Editing a minibinder against a Solimonas pyridoxamine 5'-phosphate oxidase family protein

The target is a pyridoxamine 5'-phosphate oxidase family protein from Solimonas.

Target sequence: MNAARLWDLIDDVEVAMMTTSGPFGELMSRPLVAARVDHADGTLWFFTSTQSPKVAQLQREQHVNLAYATPERQIYVSVCGLASLSRDADALDRLWSPAYHTWFADGRDDPHLALVCVRVASAQYWSHDNGWVATTIGAQRVLPPAAQAAIAATIPVR

Starting binder sequence: SDDEKSLKLPFKLGDENYSITLVFKKQGGNIVLQPVKVDESKVPDGFLEAAKKRYEEFLKFIDENADDAEKLKEYFEELLKQQ

This is the structural model for those sequences.
């Protein structure tokens, strides 16, 4: 199973259980749907309220898990990620849609509206199609331009 | 021959030396790092944890030096010497 299949599974299932760590190491989970899944950068973006306990937790401990499951299709995904908080106005504007009014009564102008960006560190999935679990470290990632230039100059083509 | 480049990323687990292979592919005019695939049935206990740590150190170095092409070039040259 290649990396593109992993992203297809994530896009198809949509709802993740995001697990964060409490202040005493307890693990807490809740369902979330990403506003954006960026396959090229290996990031997932979620709207959140800055008043939610998950935000304080993420700022203290960036490691999170996103779990996806479709038991009827026998597909399960575990994503280990690093979370960061963003209140960038341009990102909020680009990702906002009227559907989010259900969760944010004041809409786009809600003073507590923010984004959580989860960068994929590694992922593991189970699928009946393969008959076995593929474990990956990292996701596809476009490197900074200077790193791309350095790779081009130093690493030979195989 | 798809302009695919690779680099072994070494690390220790106990007294033993291991590596993971980083693969770089040209996609849409960019060089894109691929996920590292691991067959858990073929690696010792603790391999995944150590490999993830080494991978995160690699990315941290890239991010911290994202504007320093000379330092990044030296880093890749040093890694190549360890192949």
């Amino acid at each position: 199973m290649n990396a593109a299949r992993l992203w297809d599974l994530i896009d198809d299932v949509e709802v993740a259980m995001m697990t964060t760590s409490g202040p005493f190491g307890e693990l807490m989970s809740r369902p979330l749907v990403a506003a954006r899944v960026d396959h090229a950068d290996g990031t997932l973006w979620f709207f959140t309220s800055t008043q939610s306990p998950k935000v304080a937790q993420l700022q203290r401990e960036q490691h999170v898990n996103l779990a996806y499951a479709t038991p009827e299709r026998q597909i399960y995904v575990s994503v280990c990620g690093l979370a960061s908080l963003s209140r960038d106005a341009d990102a909020l504007d680009r990702l906002w849609s009227p559907a989010y009014h259900t969760w944010f009564a004041d809409g786009r102008d809600d003073p507590h509206l923010a984004l959580v960006c989860v960068r994929v560190a590694s992922a593991q999935y189970w699928s009946h199609d393969n008959g076995w679990v593929a474990t990956t470290i990292g996701a596809q990632r476009v490197l900074p331009p200077a790193a791309q230039a350095a790779i081009a100059a130093t690493i030979p083509v195989r | 021959s798809d302009d695919e480049k690779s680099l072994k990323l070494p690390f220790k687990l106990g007294d033993e030396n291991y590596s993971i292979t980083l693969v770089f592919k040209k996609q849409g005019g960019n060089i894109v790092l691929q996920p590292v695939k691991v067959d858990e049935s073929k690696v010792p206990d603790g391999f995944l944890e150590a490999a993830k740590k080494r991978y995160e150190e690699f990315l941290k170095f890239i991010d911290e030096n994202a504007d320093d092409a000379e330092k990044l070039k030296e880093y890749f040259e040093e890694l190549l010497k360890q192949q």

Nothing here was measured in an experiment: the structures and the binding effects are all computed predictions.

The first step makes K5R and V38I in the binder, and predicted affinity rises. On the binder's first strand, Lys5 hydrogen-bonds to the backbone of target Ala152 and Ile155. Arg5 keeps the bond to Ile155 and lies along Pro156 as well as Ile155 and Val157. On the fourth strand, Ile38 pairs with the backbone of target Thr135 and touches Ile137, as valine does. The larger side chains may cover more surface, but neither can be credited alone. This design becomes the incumbent.

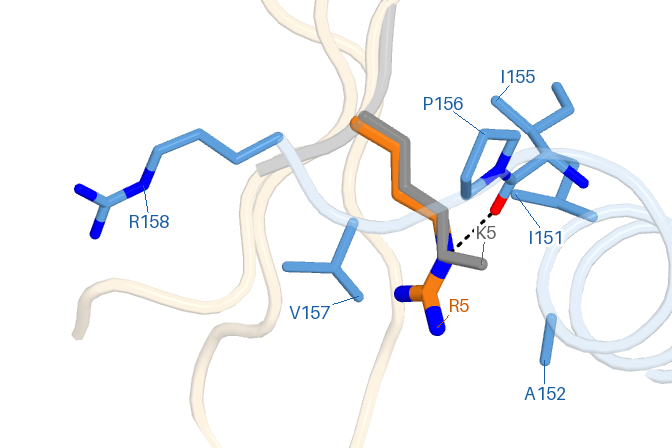
K5R beside target Ile151, Ala152 and Ile155 through Arg158, with the old side chain gray, the new one orange and target residues blue. In every panel, a dashed line is a polar contact in that particular model; the discussion ignores those that don't recur across predictions.

Next come L33N and I38D, which bring a large predicted loss. Binder Leu33 and Ile38 pair with the backbone of target Arg141 and Thr135 and rest against Leu143 and Ile137, respectively. The variant cannot be placed reliably, so its contacts are unknown. Short polar side chains probably suit these hydrophobic neighbours poorly, and both are weak strand formers.

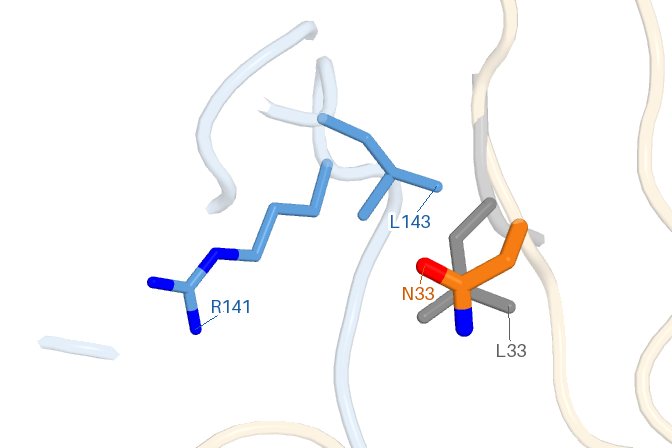
L33N near target Arg141 and Leu143, with the variant superimposed on the earlier design's pose.

Together, N30Q, L48E and K73E are predicted to be harmful. Asn30, on the binder's third strand, touches target Val142 and hydrogen-bonds to Gln148, whereas the longer glutamine keeps only Val142. In the first helix, Glu48 retains leucine's contact with target Thr135 but loses Ile137. In the second, Glu73 meets target Ala150 and Thr154 just as lysine does. The lost contacts or the added negative charge could be responsible, and the incumbent stays.

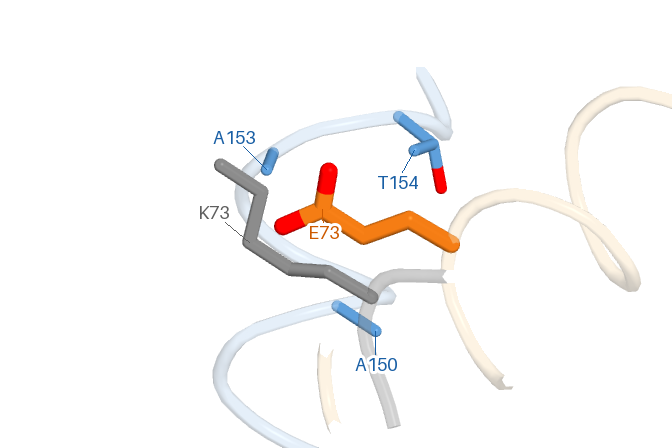
K73E with target Ala150, Ala153 and Thr154.

With D2S, N30Q and Q34S, predicted affinity falls. Binder position 2 has no lasting contact with the target in either form. Gln30 again lets go of target Gln148, and the short Ser34 loses its loop's hydrogen bond to target Gln140, although binder Gln27 picks one up. Two losses sharing N30Q cast suspicion on that edit without isolating it.

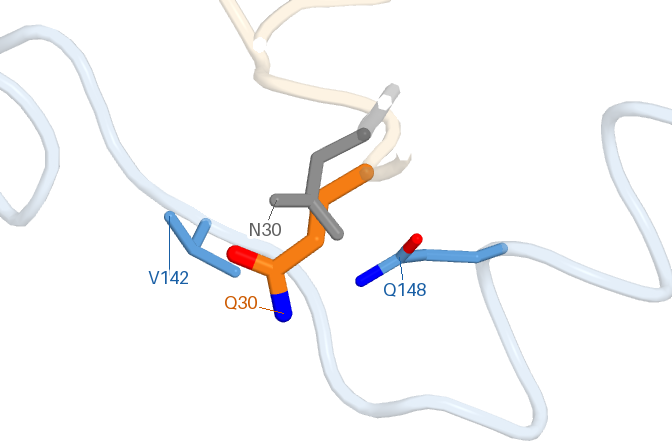
N30Q with target Val142 and Gln148.

The following step combines G28D, K37V and Y55E for a predicted gain. Binder loop position 28 stays clear of the target, and Val37, like the lysine it replaces, only grazes the region of target Thr135 and Thr136. In the first helix, Tyr55 lies against target Ile137 and Gly138, while Glu55 merely brushes Gly138 and Ala139.

More happens nearby. Binder Ile31 gains a backbone hydrogen bond to target Leu143, and binder Pro35 settles against Ile137 and Gly138, while binder Val32 and Leu33 give up some packing. The target segment appears to reseat along the binder, perhaps helped by a strand-favoring valine or by removal of the bulky ring. All three edits are carried forward.

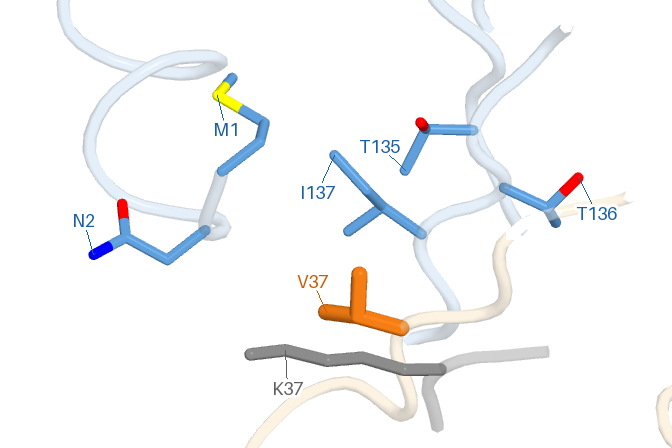
K37V among target Met1, Asn2, Thr135, Thr136 and Ile137.

F76M and E77M, in the binder's second helix, leave predicted affinity about the same. Met76 keeps phenylalanine's contacts with target Ala150 and Ile151 and adds Thr154, which position 77 touches as either glutamate or methionine. A flexible hydrophobic chain seems able to stand in for the ring, but the pair offers no advantage and is not kept.

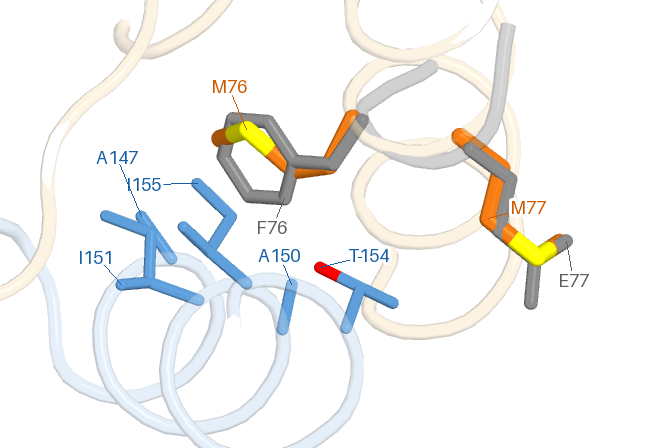
F76M and E77M facing target Ala147, Ala150, Ile151, Thr154 and Ile155.

E55S on its own is predicted to destabilize the complex. Serine loses the light contact that binder Glu55 makes with target Gly138 and Ala139, and new contacts elsewhere, including binder Leu33 against target Leu143, do not compensate. Simply being smaller than tyrosine is apparently not enough, so glutamate's reach or charge may matter.

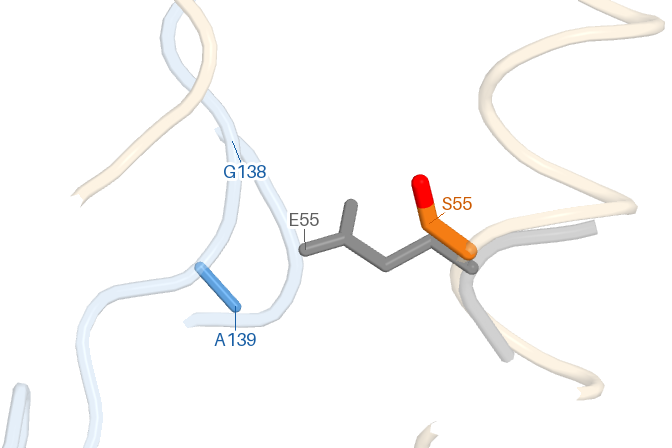
E55S near target Gly138 and Ala139.

For E55R, the predicted effect is strongly negative. Arginine actually touches more than glutamate does, lying against target Ile137 and Gly138 and hydrogen-bonding to the Ala139 backbone. However, binder Pro35 loses those same Ile137 and Gly138 contacts, and binder Val36 loses a backbone bond to Gly138. A large residue here may compete with the binder's own loop, as tyrosine may also do, and positive charge could be unwelcome near target Arg141. Glu55 stays.

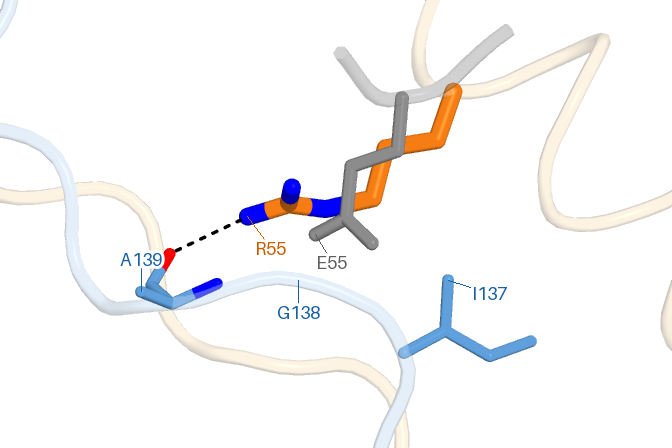
E55R with target Ile137, Gly138 and Ala139.

Predicted affinity falls sharply with S41Y. Ser41, in a binder loop, skims target Val133, and tyrosine only skims Trp132, which explains little. Farther away, binder Ile31 loses its backbone bond to target Leu143, Pro35 shifts from target Ile137 and Gly138 to Ala139, and Val36 pairs with target Ile137 as it does in the starting design. The bulky ring may push the interface back toward its earlier arrangement.

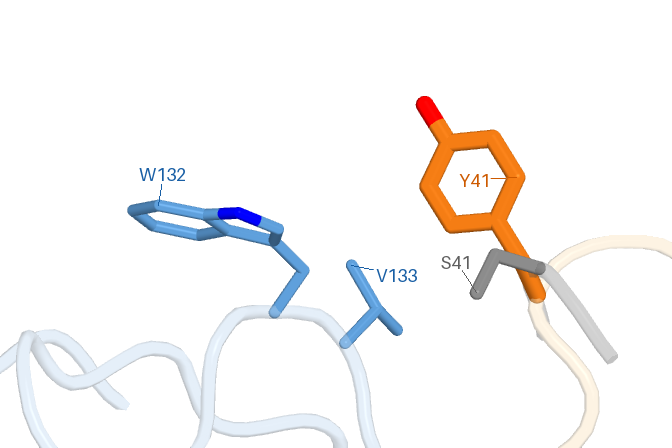
S41Y beside target Trp132 and Val133.

V36F is predicted to stabilize the complex. This binder loop position keeps its backbone hydrogen bond to target Gly138, and the phenylalanine now also rests against that residue. Glycine leaves the backbone exposed, which plausibly suits a flat ring. Around it, binder Leu33 gains contact with target Ala139, Glu55 hydrogen-bonds to that alanine's backbone, and binder Leu59 meets target Arg141. Phe36 joins the incumbent.

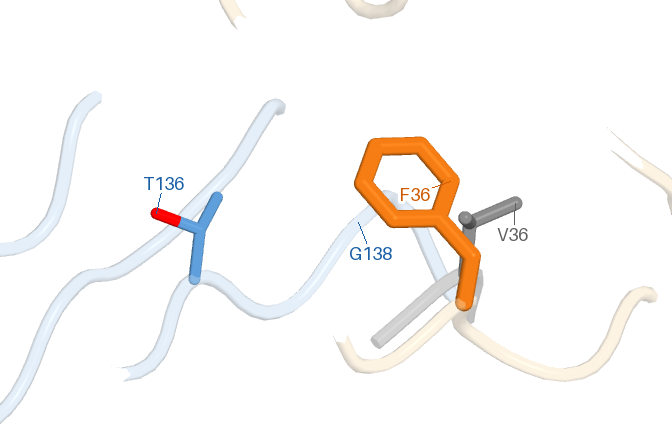
V36F with target Thr136 and Gly138.

At the same position, F36P produces a large predicted loss. Proline still touches target Gly138 and keeps a backbone bond to it, but the binder's Leu33 and Leu59 lose their new contacts with target Ala139 and Arg141. Proline restricts the backbone and has no amide hydrogen to donate, so it may distort the loop while also removing the aromatic surface. Phe36 is retained.

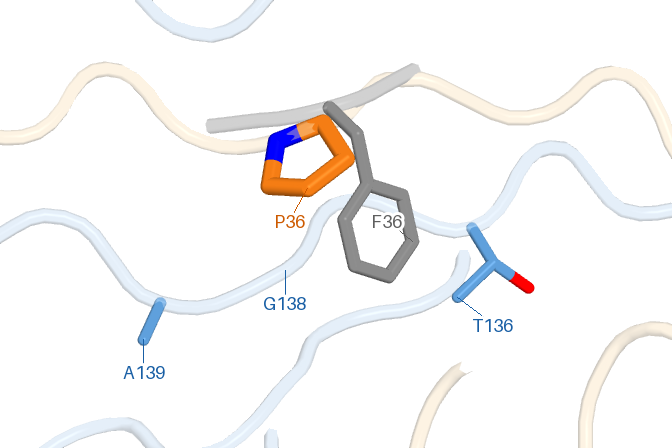
F36P with target Thr136, Gly138 and Ala139.

In the binder's first helix, L48F is predicted to be harmful. Leu48 now sits against target Thr136. Phenylalanine keeps that contact and reaches target Ser122, to which binder Lys52 gains a hydrogen bond. These added contacts do not explain a loss, though the ring may be too bulky for this small polar patch.

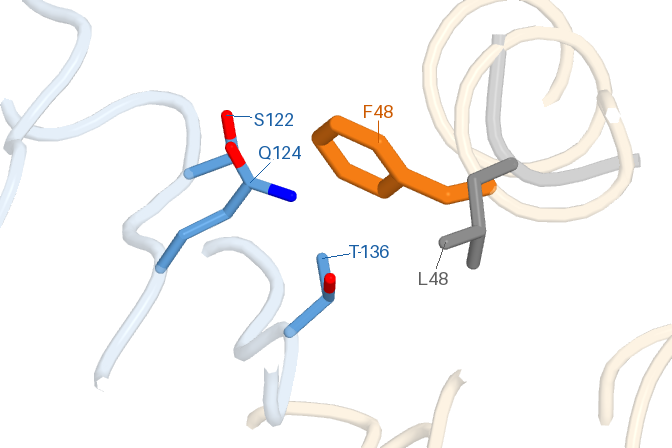
L48F near target Ser122, Gln124 and Thr136.

The predicted effect of L48A is positive. Alanine still reaches target Thr136, and binder Ser41 now rests against target Val133. Since alanine fares better than leucine, and leucine better than phenylalanine, a small side chain probably lets this end of the binder sit closer. Alanine also favors a helix. The edit is carried forward.

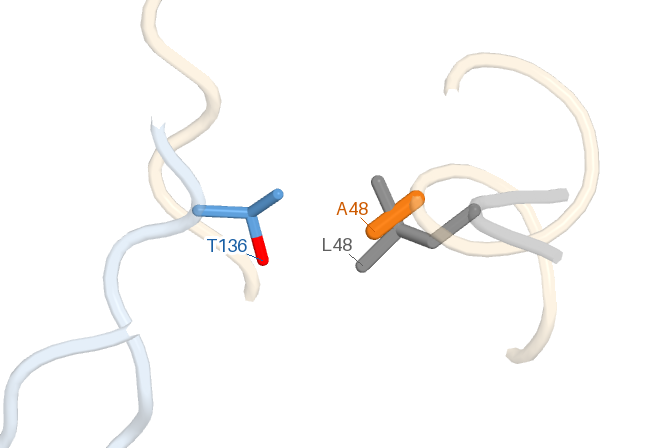
L48A beside target Thr136.

Pairing K52R with L72M makes no appreciable difference to predicted affinity. In the binder's first helix, Arg52 touches target Ser122 and Thr136 as lysine does. In the second, Met72 keeps leucine's contacts with target Ala146 and Ala147 and adds Ala150. Both edits preserve the side chain's character, which may be why they are tolerated. The incumbent is unchanged.

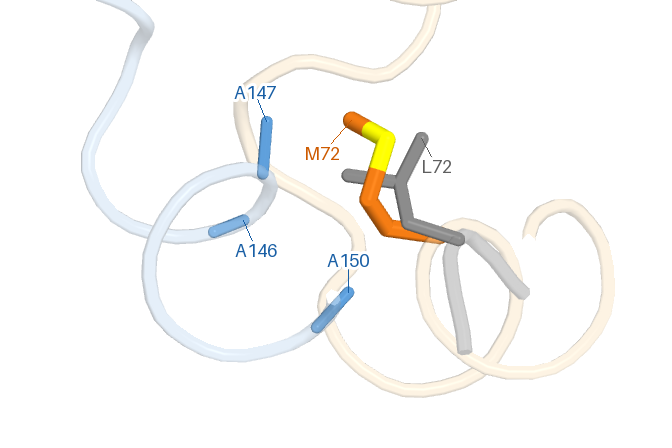
L72M facing target Ala146, Ala147 and Ala150.

K73S is predicted to be harmless, with no gain either. Binder Lys73 lies across target Ala150 and Thr154, which serine scarcely reaches. That packing seems to contribute little, or is offset by a new contact between binder Phe76 and target Ile155. Lysine stays.

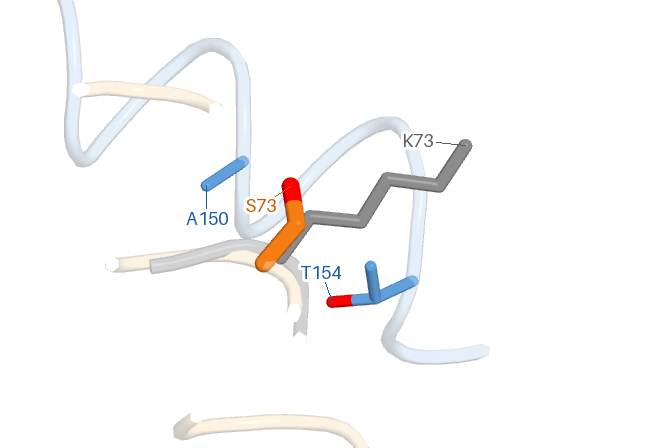
K73S with target Ala150 and Thr154.

With K73R, predicted affinity holds about level. Arginine keeps the contact with target Thr154 but not Ala150, and binder Leu80 also comes against Thr154. Taken with serine, this suggests that position 73 is permissive. The edit is not adopted.

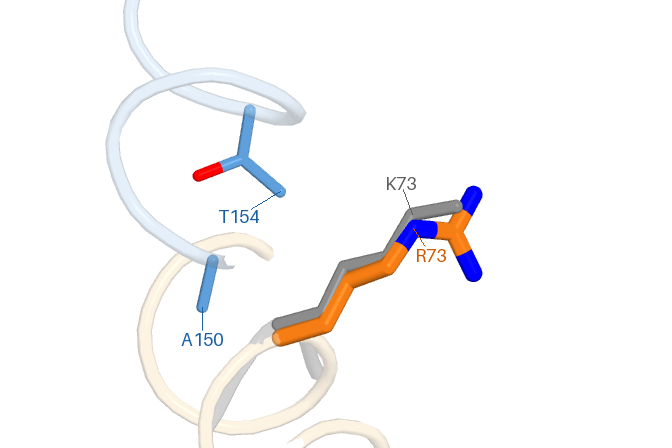
K73R with target Ala150 and Thr154.

The best design overall is the incumbent established by L48A. It carries K5R, G28D, V36F, K37V, V38I, L48A and Y55E, and shows a large predicted gain over the start, with a confidently modelled interface.

Final binder sequence: SDDERSLKLPFKLGDENYSITLVFKKQDGNIVLQPFVIDESKVPDGFAEAAKKREEEFLKFIDENADDAEKLKEYFEELLKQQ

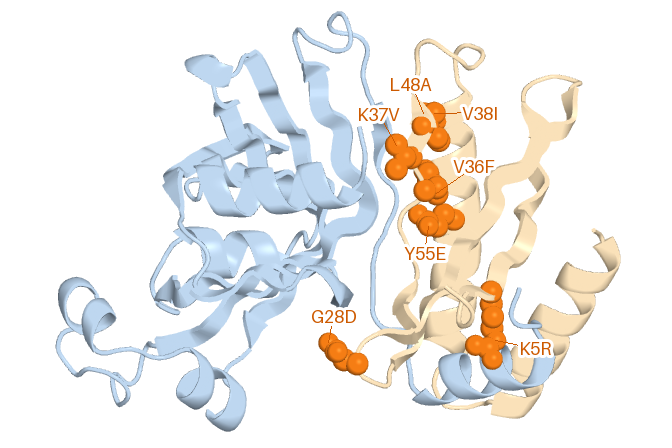
The whole final complex, with the target pale blue, the binder pale orange and side chains that differ from the start as orange spheres.

The predictions favor a binder that pairs backbone to backbone with the target's extended stretch from Ala134 to Leu143. Binder Ile31, Leu33, Phe36, Ile38 and Glu40 bond to target Leu143, Arg141, Gly138, Thr136 and Ala134, respectively. Along this edge, the favored side chains are hydrophobic at binder positions 33 and 38 and aromatic at 36. The neighbouring helix does best with a small residue at 48 and glutamate at 55.

Beyond that stretch, the modelled complex covers the target helix from Ala146 to Thr154 with hydrophobic binder residues, including Phe24, Leu72 and Phe76. Methionine appears tolerated at 72 and 76, and position 73 accepts serine or arginine. Polar links come from binder Asn30 to target Gln148, Asp63 to target Arg141, Glu4 to target Arg158 and Arg5 to the target Ile155 backbone, though none is tested alone.

The predictions disfavor short polar residues at binder positions 33 and 38 together, proline at 36, tyrosine at 41, phenylalanine at 48, serine or especially arginine at 55, and possibly glutamine at 30. An edit that adds contacts of its own can still lower predicted affinity, so it is best judged by whether the backbone pairing and packing around it survive.